Designing a minibinder for 5-formyltetrahydrofolate cyclo-ligase

The target is 5-formyltetrahydrofolate cyclo-ligase from Staphylococcaceae: MSKKELRQNMISILKNMDTDDKNAAADNITVHAKEYIASRGFKSVGIVLPMKIEYDTWKLIDELLAMDVEVYSPQCHYDDKSMTFHRLTSRDEVTTDEKNIPIPDTAAPVNNDVDLLIVPGLIFSPDGYRIGYGGGFYDRFLTNFGGSTASLIFSEQIGETIVMEHDLPVDALITDKEIFNVKEVRENEK

The starting binder is a 91-residue miniprotein: MASRKEAREEVRKHLSEEDREKFDAFIEAVFEEFGVPENEPVDDWVLDLLEAAESAFLDPDYDLADLLAELGYSPEVAERLLNIYYEHLND

Predicted starting complex, target first:
Amino acid sequence: MSKKELRQNMISILKNMDTDDKNAAADNITVHAKEYIASRGFKSVGIVLPMKIEYDTWKLIDELLAMDVEVYSPQCHYDDKSMTFHRLTSRDEVTTDEKNIPIPDTAAPVNNDVDLLIVPGLIFSPDGYRIGYGGGFYDRFLTNFGGSTASLIFSEQIGETIVMEHDLPVDALITDKEIFNVKEVRENEK
Amino acid sequence: MASRKEAREEVRKHLSEEDREKFDAFIEAVFEEFGVPENEPVDDWVLDLLEAAESAFLDPDYDLADLLAELGYSPEVAERLLNIYYEHLND
Repeated sequence: MSKKELRQNMISILKNMDTDDKNAAADNITVHAKEYIASRGFKSVGIVLPMKIEYDTWKLIDELLAMDVEVYSPQCHYDDKSMTFHRLTSRDEVTTDEKNIPIPDTAAPVNNDVDLLIVPGLIFSPDGYRIGYGGGFYDRFLTNFGGSTASLIFSEQIGETIVMEHDLPVDALITDKEIFNVKEVRENEK
Repeated sequence: MASRKEAREEVRKHLSEEDREKFDAFIEAVFEEFGVPENEPVDDWVLDLLEAAESAFLDPDYDLADLLAELGYSPEVAERLLNIYYEHLND
């Protein structure tokens, strides 16, 4: 299947999930993410502000703000496809960019070297490669990122992907059912 | 200095009547989602989007996602646009 067909099918799946089931799954993702972060001793987390159909990241952000964990959220720079991650200490510190997308206060301190980066995406292979929405912002950012990476996904988002030469996988898939340490899976498949 | 209606109608003039109906439905949903003013000249990003959408409707080999990538849209903008776009591909 083409990337277009894969994207279209996954968006349909996510939009047609029963609301109560989707909310329960999101709560499980939050529990698993907190466990992952705590067990690894991460003290700083980069995490996208909520997207429309994916896991609602406000659920995890609220929990992290109540913990001894620094939260950073991205501002995308459309001219060069770069990102800067700005400190977020409350929901009240959110503003919008020129395309009416929520972003953090751009005067807040930047940290692009967070312990854990939460990478958004639409479809994930069992070994951590992803199909996103285009644009390449995270693939570009990951080229020079040295921290740990994970994605917060519904288990329905695990599926077939099309891997290109410069695609960079994540280290973990944190799902409503369990945590997959997918970096270990890739190493076992050599 | 075109309004959102004028820009939509100008850009899609080469589409078939059937494709124009789908294009118009898609674009009006985008205007609502992003709060595009009805009676002001459209911003450049709106014109860029209209042209990308027309290209995707003219050639089924193009995916709007790839055209949006060339325009440099963030994952958040692309998600909103693709969610609407794929709804309006069905007939």

Nothing here was measured, and every structure and outcome is a computed prediction.

The first candidate changes E to H at position 79, in the binder's fifth helix. E79 packs against target M51, K52, I53 and Y133, hydrogen-bonds to Y133 and the backbone of K52 and I53, and sits near the like-charged E54. Does the mutation improve predicted binding? No, it is neither better nor worse. H79 gains a hydrogen bond to E54 and keeps those to K52 and Y133, but loses I53, so the changes may cancel. The starting binder remains the working design.

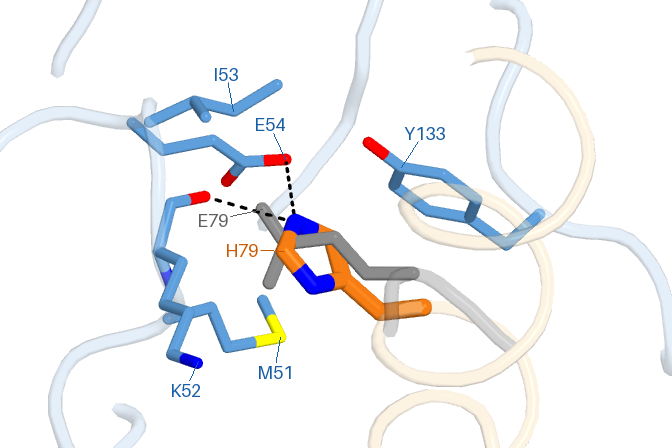
E to H at position 79, with the old side chain gray, the new one orange, and target M51, K52, I53, E54 and Y133 blue. Here and below, any dashes link polar atoms that lie close in one sampled model; the text counts only contacts that most of the models share.

Loop residue N90 only grazes target Q8. Does N to S at position 90 make the binder stick better? No, modelled binding stays roughly where it was. Serine finds no lasting contact, and there was probably little to lose. N90 stays.

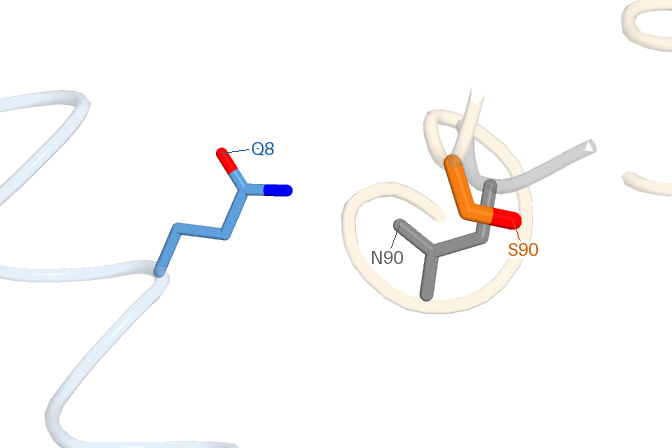
N to S at position 90, with target Q8.

Would E to F at position 79, where glutamate bonds to the target's backbone and Y133, make the binder better? Probably not; the prediction looks worse, with no reliable placement on the target. Unlike glutamate and histidine, phenylalanine has no side-chain group to form those hydrogen bonds, which may explain the loss.

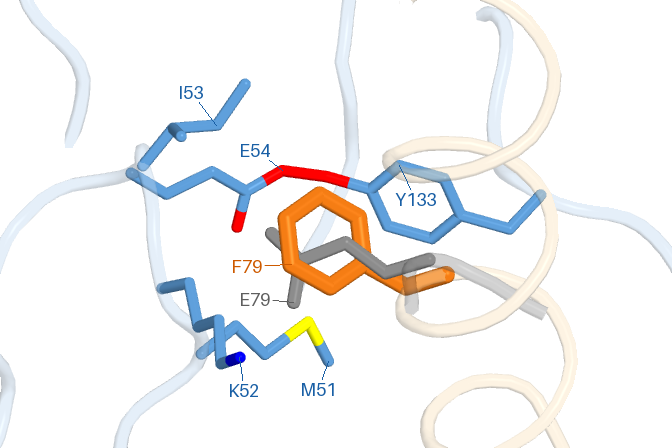
E to F at position 79, with target M51, K52, I53, E54 and Y133.

Next along the helix, R80 rests against target I101 and the similarly positive K52. What is the expected affinity change for R to K at position 80? A decrease, and the complex becomes uncertain. Lysine keeps the charge, so arginine's reach and broad, flat tip may be what matter.

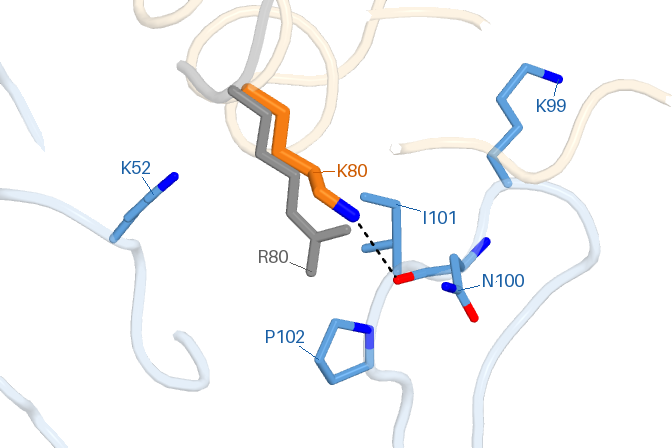
R to K at position 80, with target K52 and K99 through P102.

P75, at the start of that helix, lies against target F137 and Y138. Would P to L at position 75 be a step backward? Yes, predicted binding worsens, and no clear binding position emerges. Proline's compact ring probably fits these aromatic residues and suits the helix start better than the bulkier, more flexible leucine.

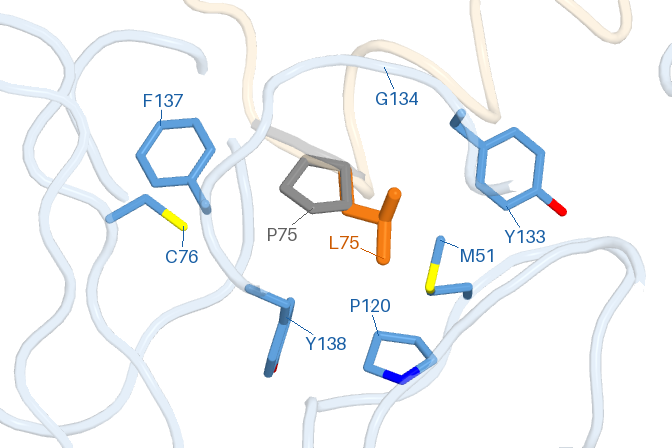
P to L at position 75, with nearby target residues including Y133, F137 and Y138.

In the fourth helix, A65 packs against target R7. Does A to R at position 65 give stronger binding than the working design? No, modelled binding weakens and the placement is unreliable. A long, positive side chain plausibly crowds and repels R7.

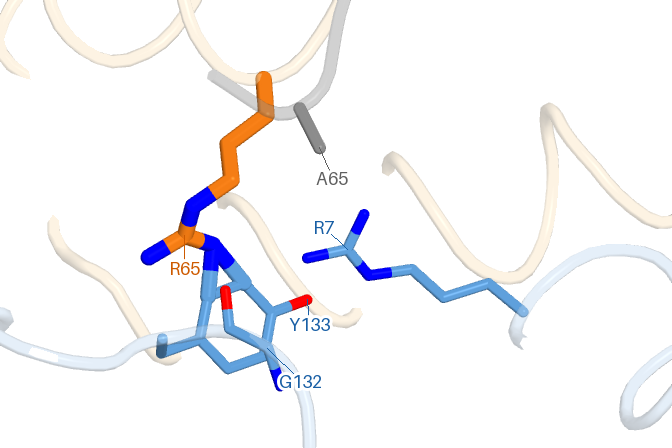
A to R at position 65, with target R7, G132 and Y133.

Loop residue D63 touches target K4 and forms a salt bridge with R7. Is D to N at position 63 an improvement? No, the prediction is a regression, without a well-defined complex. Asparagine is nearly the same size but neutral, which suggests that this positive patch needs the negative charge.

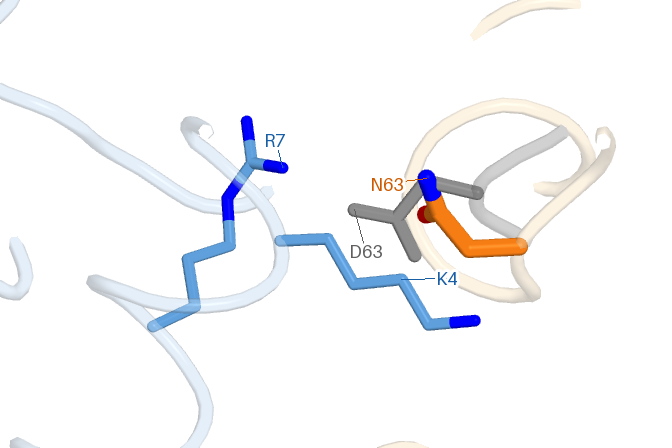
D to N at position 63, with target K4 and R7.

D66, in the fourth helix, just brushes target R7. Does D to W at position 66 help the binder hold on? No, predicted binding is worse, and the model cannot settle on an arrangement. So light a contact explains little, though losing an acid near R7 or adding a large ring could be responsible.

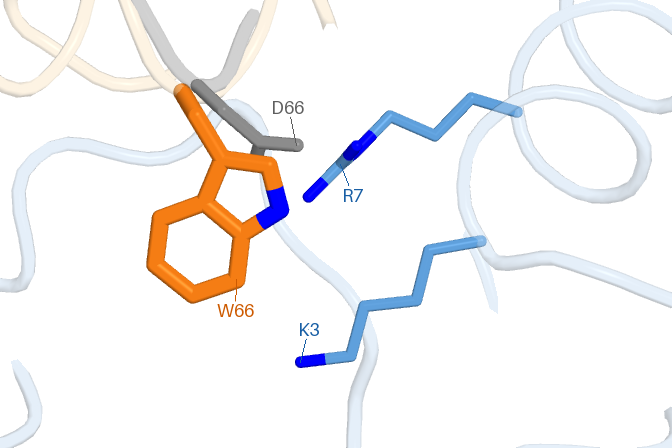
D to W at position 66, laid onto the earlier design's pose, with target K3 and R7.

The working design still has E79, bonded to target Y133 and the backbone of K52 and I53, and close to E54. Would E to D at position 79 make the binder better? Probably, yes, and by a large predicted margin. D79 keeps the packing and hydrogen bonds without the close approach to E54, while binder N83 shifts its packing from target K15 to K52. Histidine removed the repulsion without benefit, and phenylalanine did harm, so the likely advantage is a short acid that fits the backbone of both K52 and I53. D79 joins the working design.

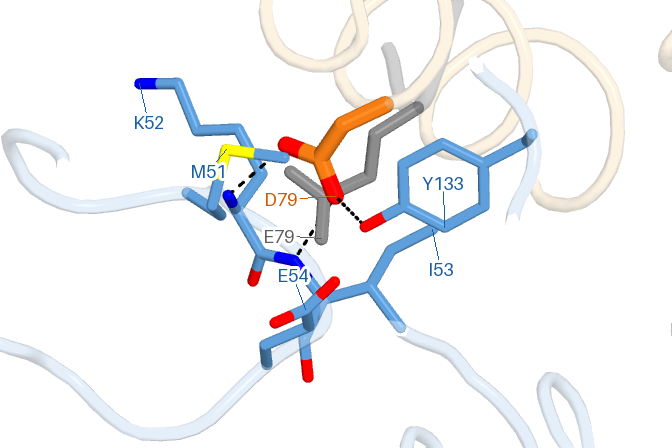
E to D at position 79, with target M51, K52, I53, E54 and Y133.

Loop residue P60 hydrogen-bonds to target K4 through its own backbone. What affinity change is expected from P to W at position 60? None to speak of. W60 makes the same bond, which presumably depends little on the side chain. P60 stays.

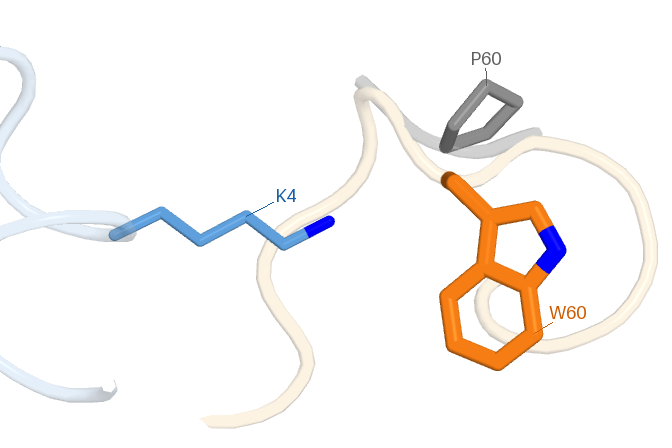
P to W at position 60, with target K4.

In the fifth helix, L82 packs against target Y133. Would L to Q at position 82 set the binder back? Yes, predicted binding worsens sharply, leaving no trustworthy placement. A polar amide is probably a poor substitute for leucine's hydrophobic surface against the tyrosine ring.

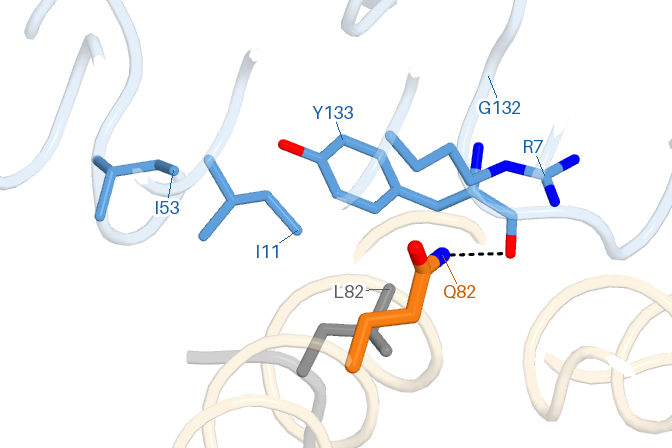
L to Q at position 82, with target R7, I11, I53, G132 and Y133.

Its neighbor N83 now hydrogen-bonds to target K15 and touches K52 and I53. Does N to F at position 83 bring stronger binding? Yes, the model predicts that it does. F83 gives up the hydrogen bond but stays against K52 and I53, where its ring probably covers the lysine's carbon chain and the isoleucine better. The gain comes even though binder D79 moves close to target E54. F83 is carried forward alongside D79.

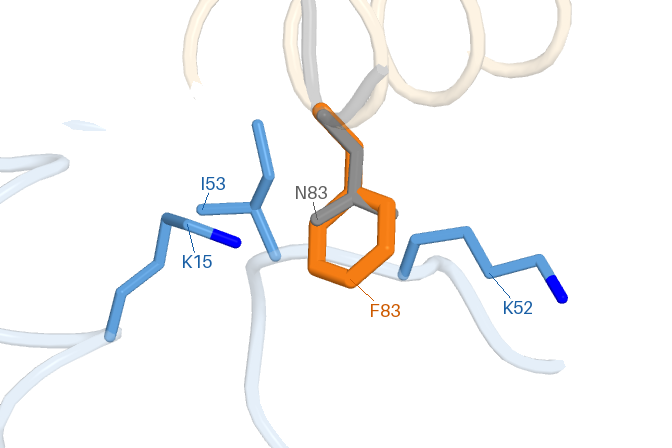
N to F at position 83, with target K15, K52 and I53.

M1, at the binder's N-terminus, has no consistent contact with the target. Does M to G at position 1 represent an improvement? Yes, predicted binding improves, although G1 makes no lasting contact either. Elsewhere, binder Y73 and V77 gain packing on target K99, and P75 on Y133, while hydrogen bonds to target G135 and Y78 disappear. These distant shifts offer no clear explanation. G1 enters the working design.

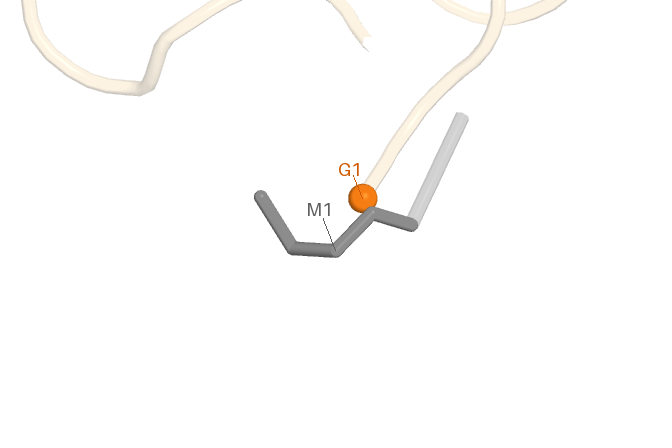
M to G at position 1, with the old binder laid onto the new pose and no target residue near enough to draw.

Y86, late in the fifth helix, packs against target Q8 and I11, hydrogen-bonds to Q8, and bonds to K15 through its backbone. Does Y to Q at position 86 make the binder stick better? No, modelled binding gets worse. Q86 touches I11 and K15 but loses Q8 and both hydrogen bonds, suggesting that tyrosine's ring and reach suit this target helix. Y86 stays.

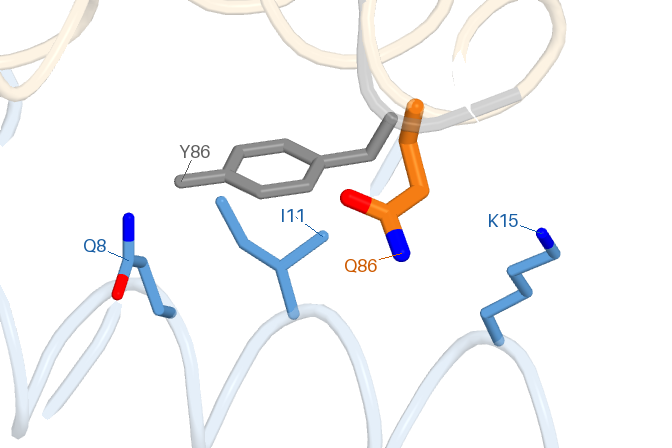
Y to Q at position 86, with target Q8, I11 and K15.

Loop residue G35 makes only glancing contact with target N100. Would G to N at position 35 make the binder better? Probably not; the prediction looks worse. N35 hardly touches N100 either, so the local contact does not explain it. Binder R80 and Y86 lose hydrogen bonds to target P50 and K15, although others form elsewhere, and the loop may need glycine's flexibility. G35 stays.

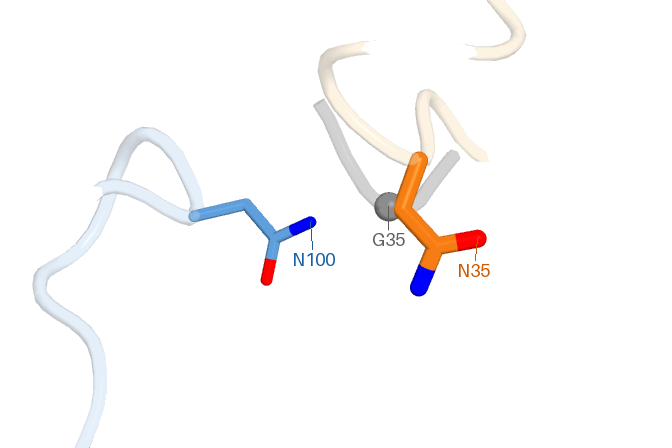
G to N at position 35, with target N100.

The best design therefore carries three mutations: E to D at position 79, N to F at position 83 and M to G at position 1. It is predicted to bind far better than the starting binder, with a confidently modelled interface.

Its sequence is: GASRKEAREEVRKHLSEEDREKFDAFIEAVFEEFGVPENEPVDDWVLDLLEAAESAFLDPDYDLADLLAELGYSPEVADRLLFIYYEHLND

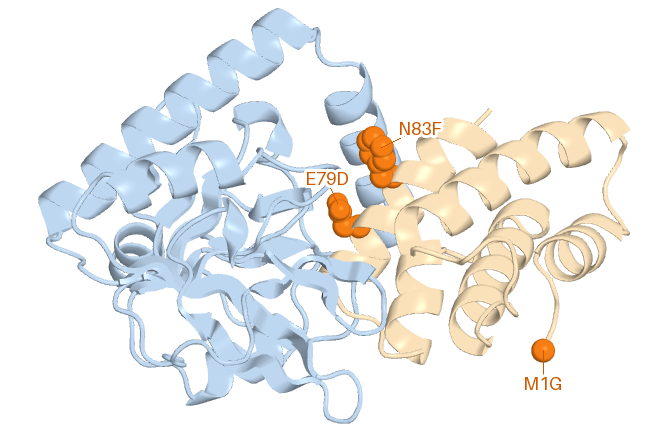
The final complex, with the target pale blue, the binder pale orange and the side chains that differ from the start as orange spheres.

The predictions favor an interface carried by the binder's fifth helix. They prefer a short acid at 79 to bond with the backbone of target K52 and I53, and an aromatic ring at 83 to pack on the same pair. They also favor compact proline at 75 against F137 and Y138, arginine at 80 by P50, K52 and I101, hydrophobic leucine at 82 on Y133, and tyrosine at 86 along Q8 and I11.

Around target K4 and R7, the models favor a small residue at binder position 65 and acids at 63 and 66, both of which form salt bridges with R7 in the final design. Positions 60 and 90 tolerate the mutations tried, while glycine is preferred at 1 and 35 for less certain reasons. The changes to avoid, on these predictions, are adding bulk or positive charge near R7, removing the acids there, placing a nonpolar ring at 79, and swapping the packing residues at 82 and 86 for polar amides.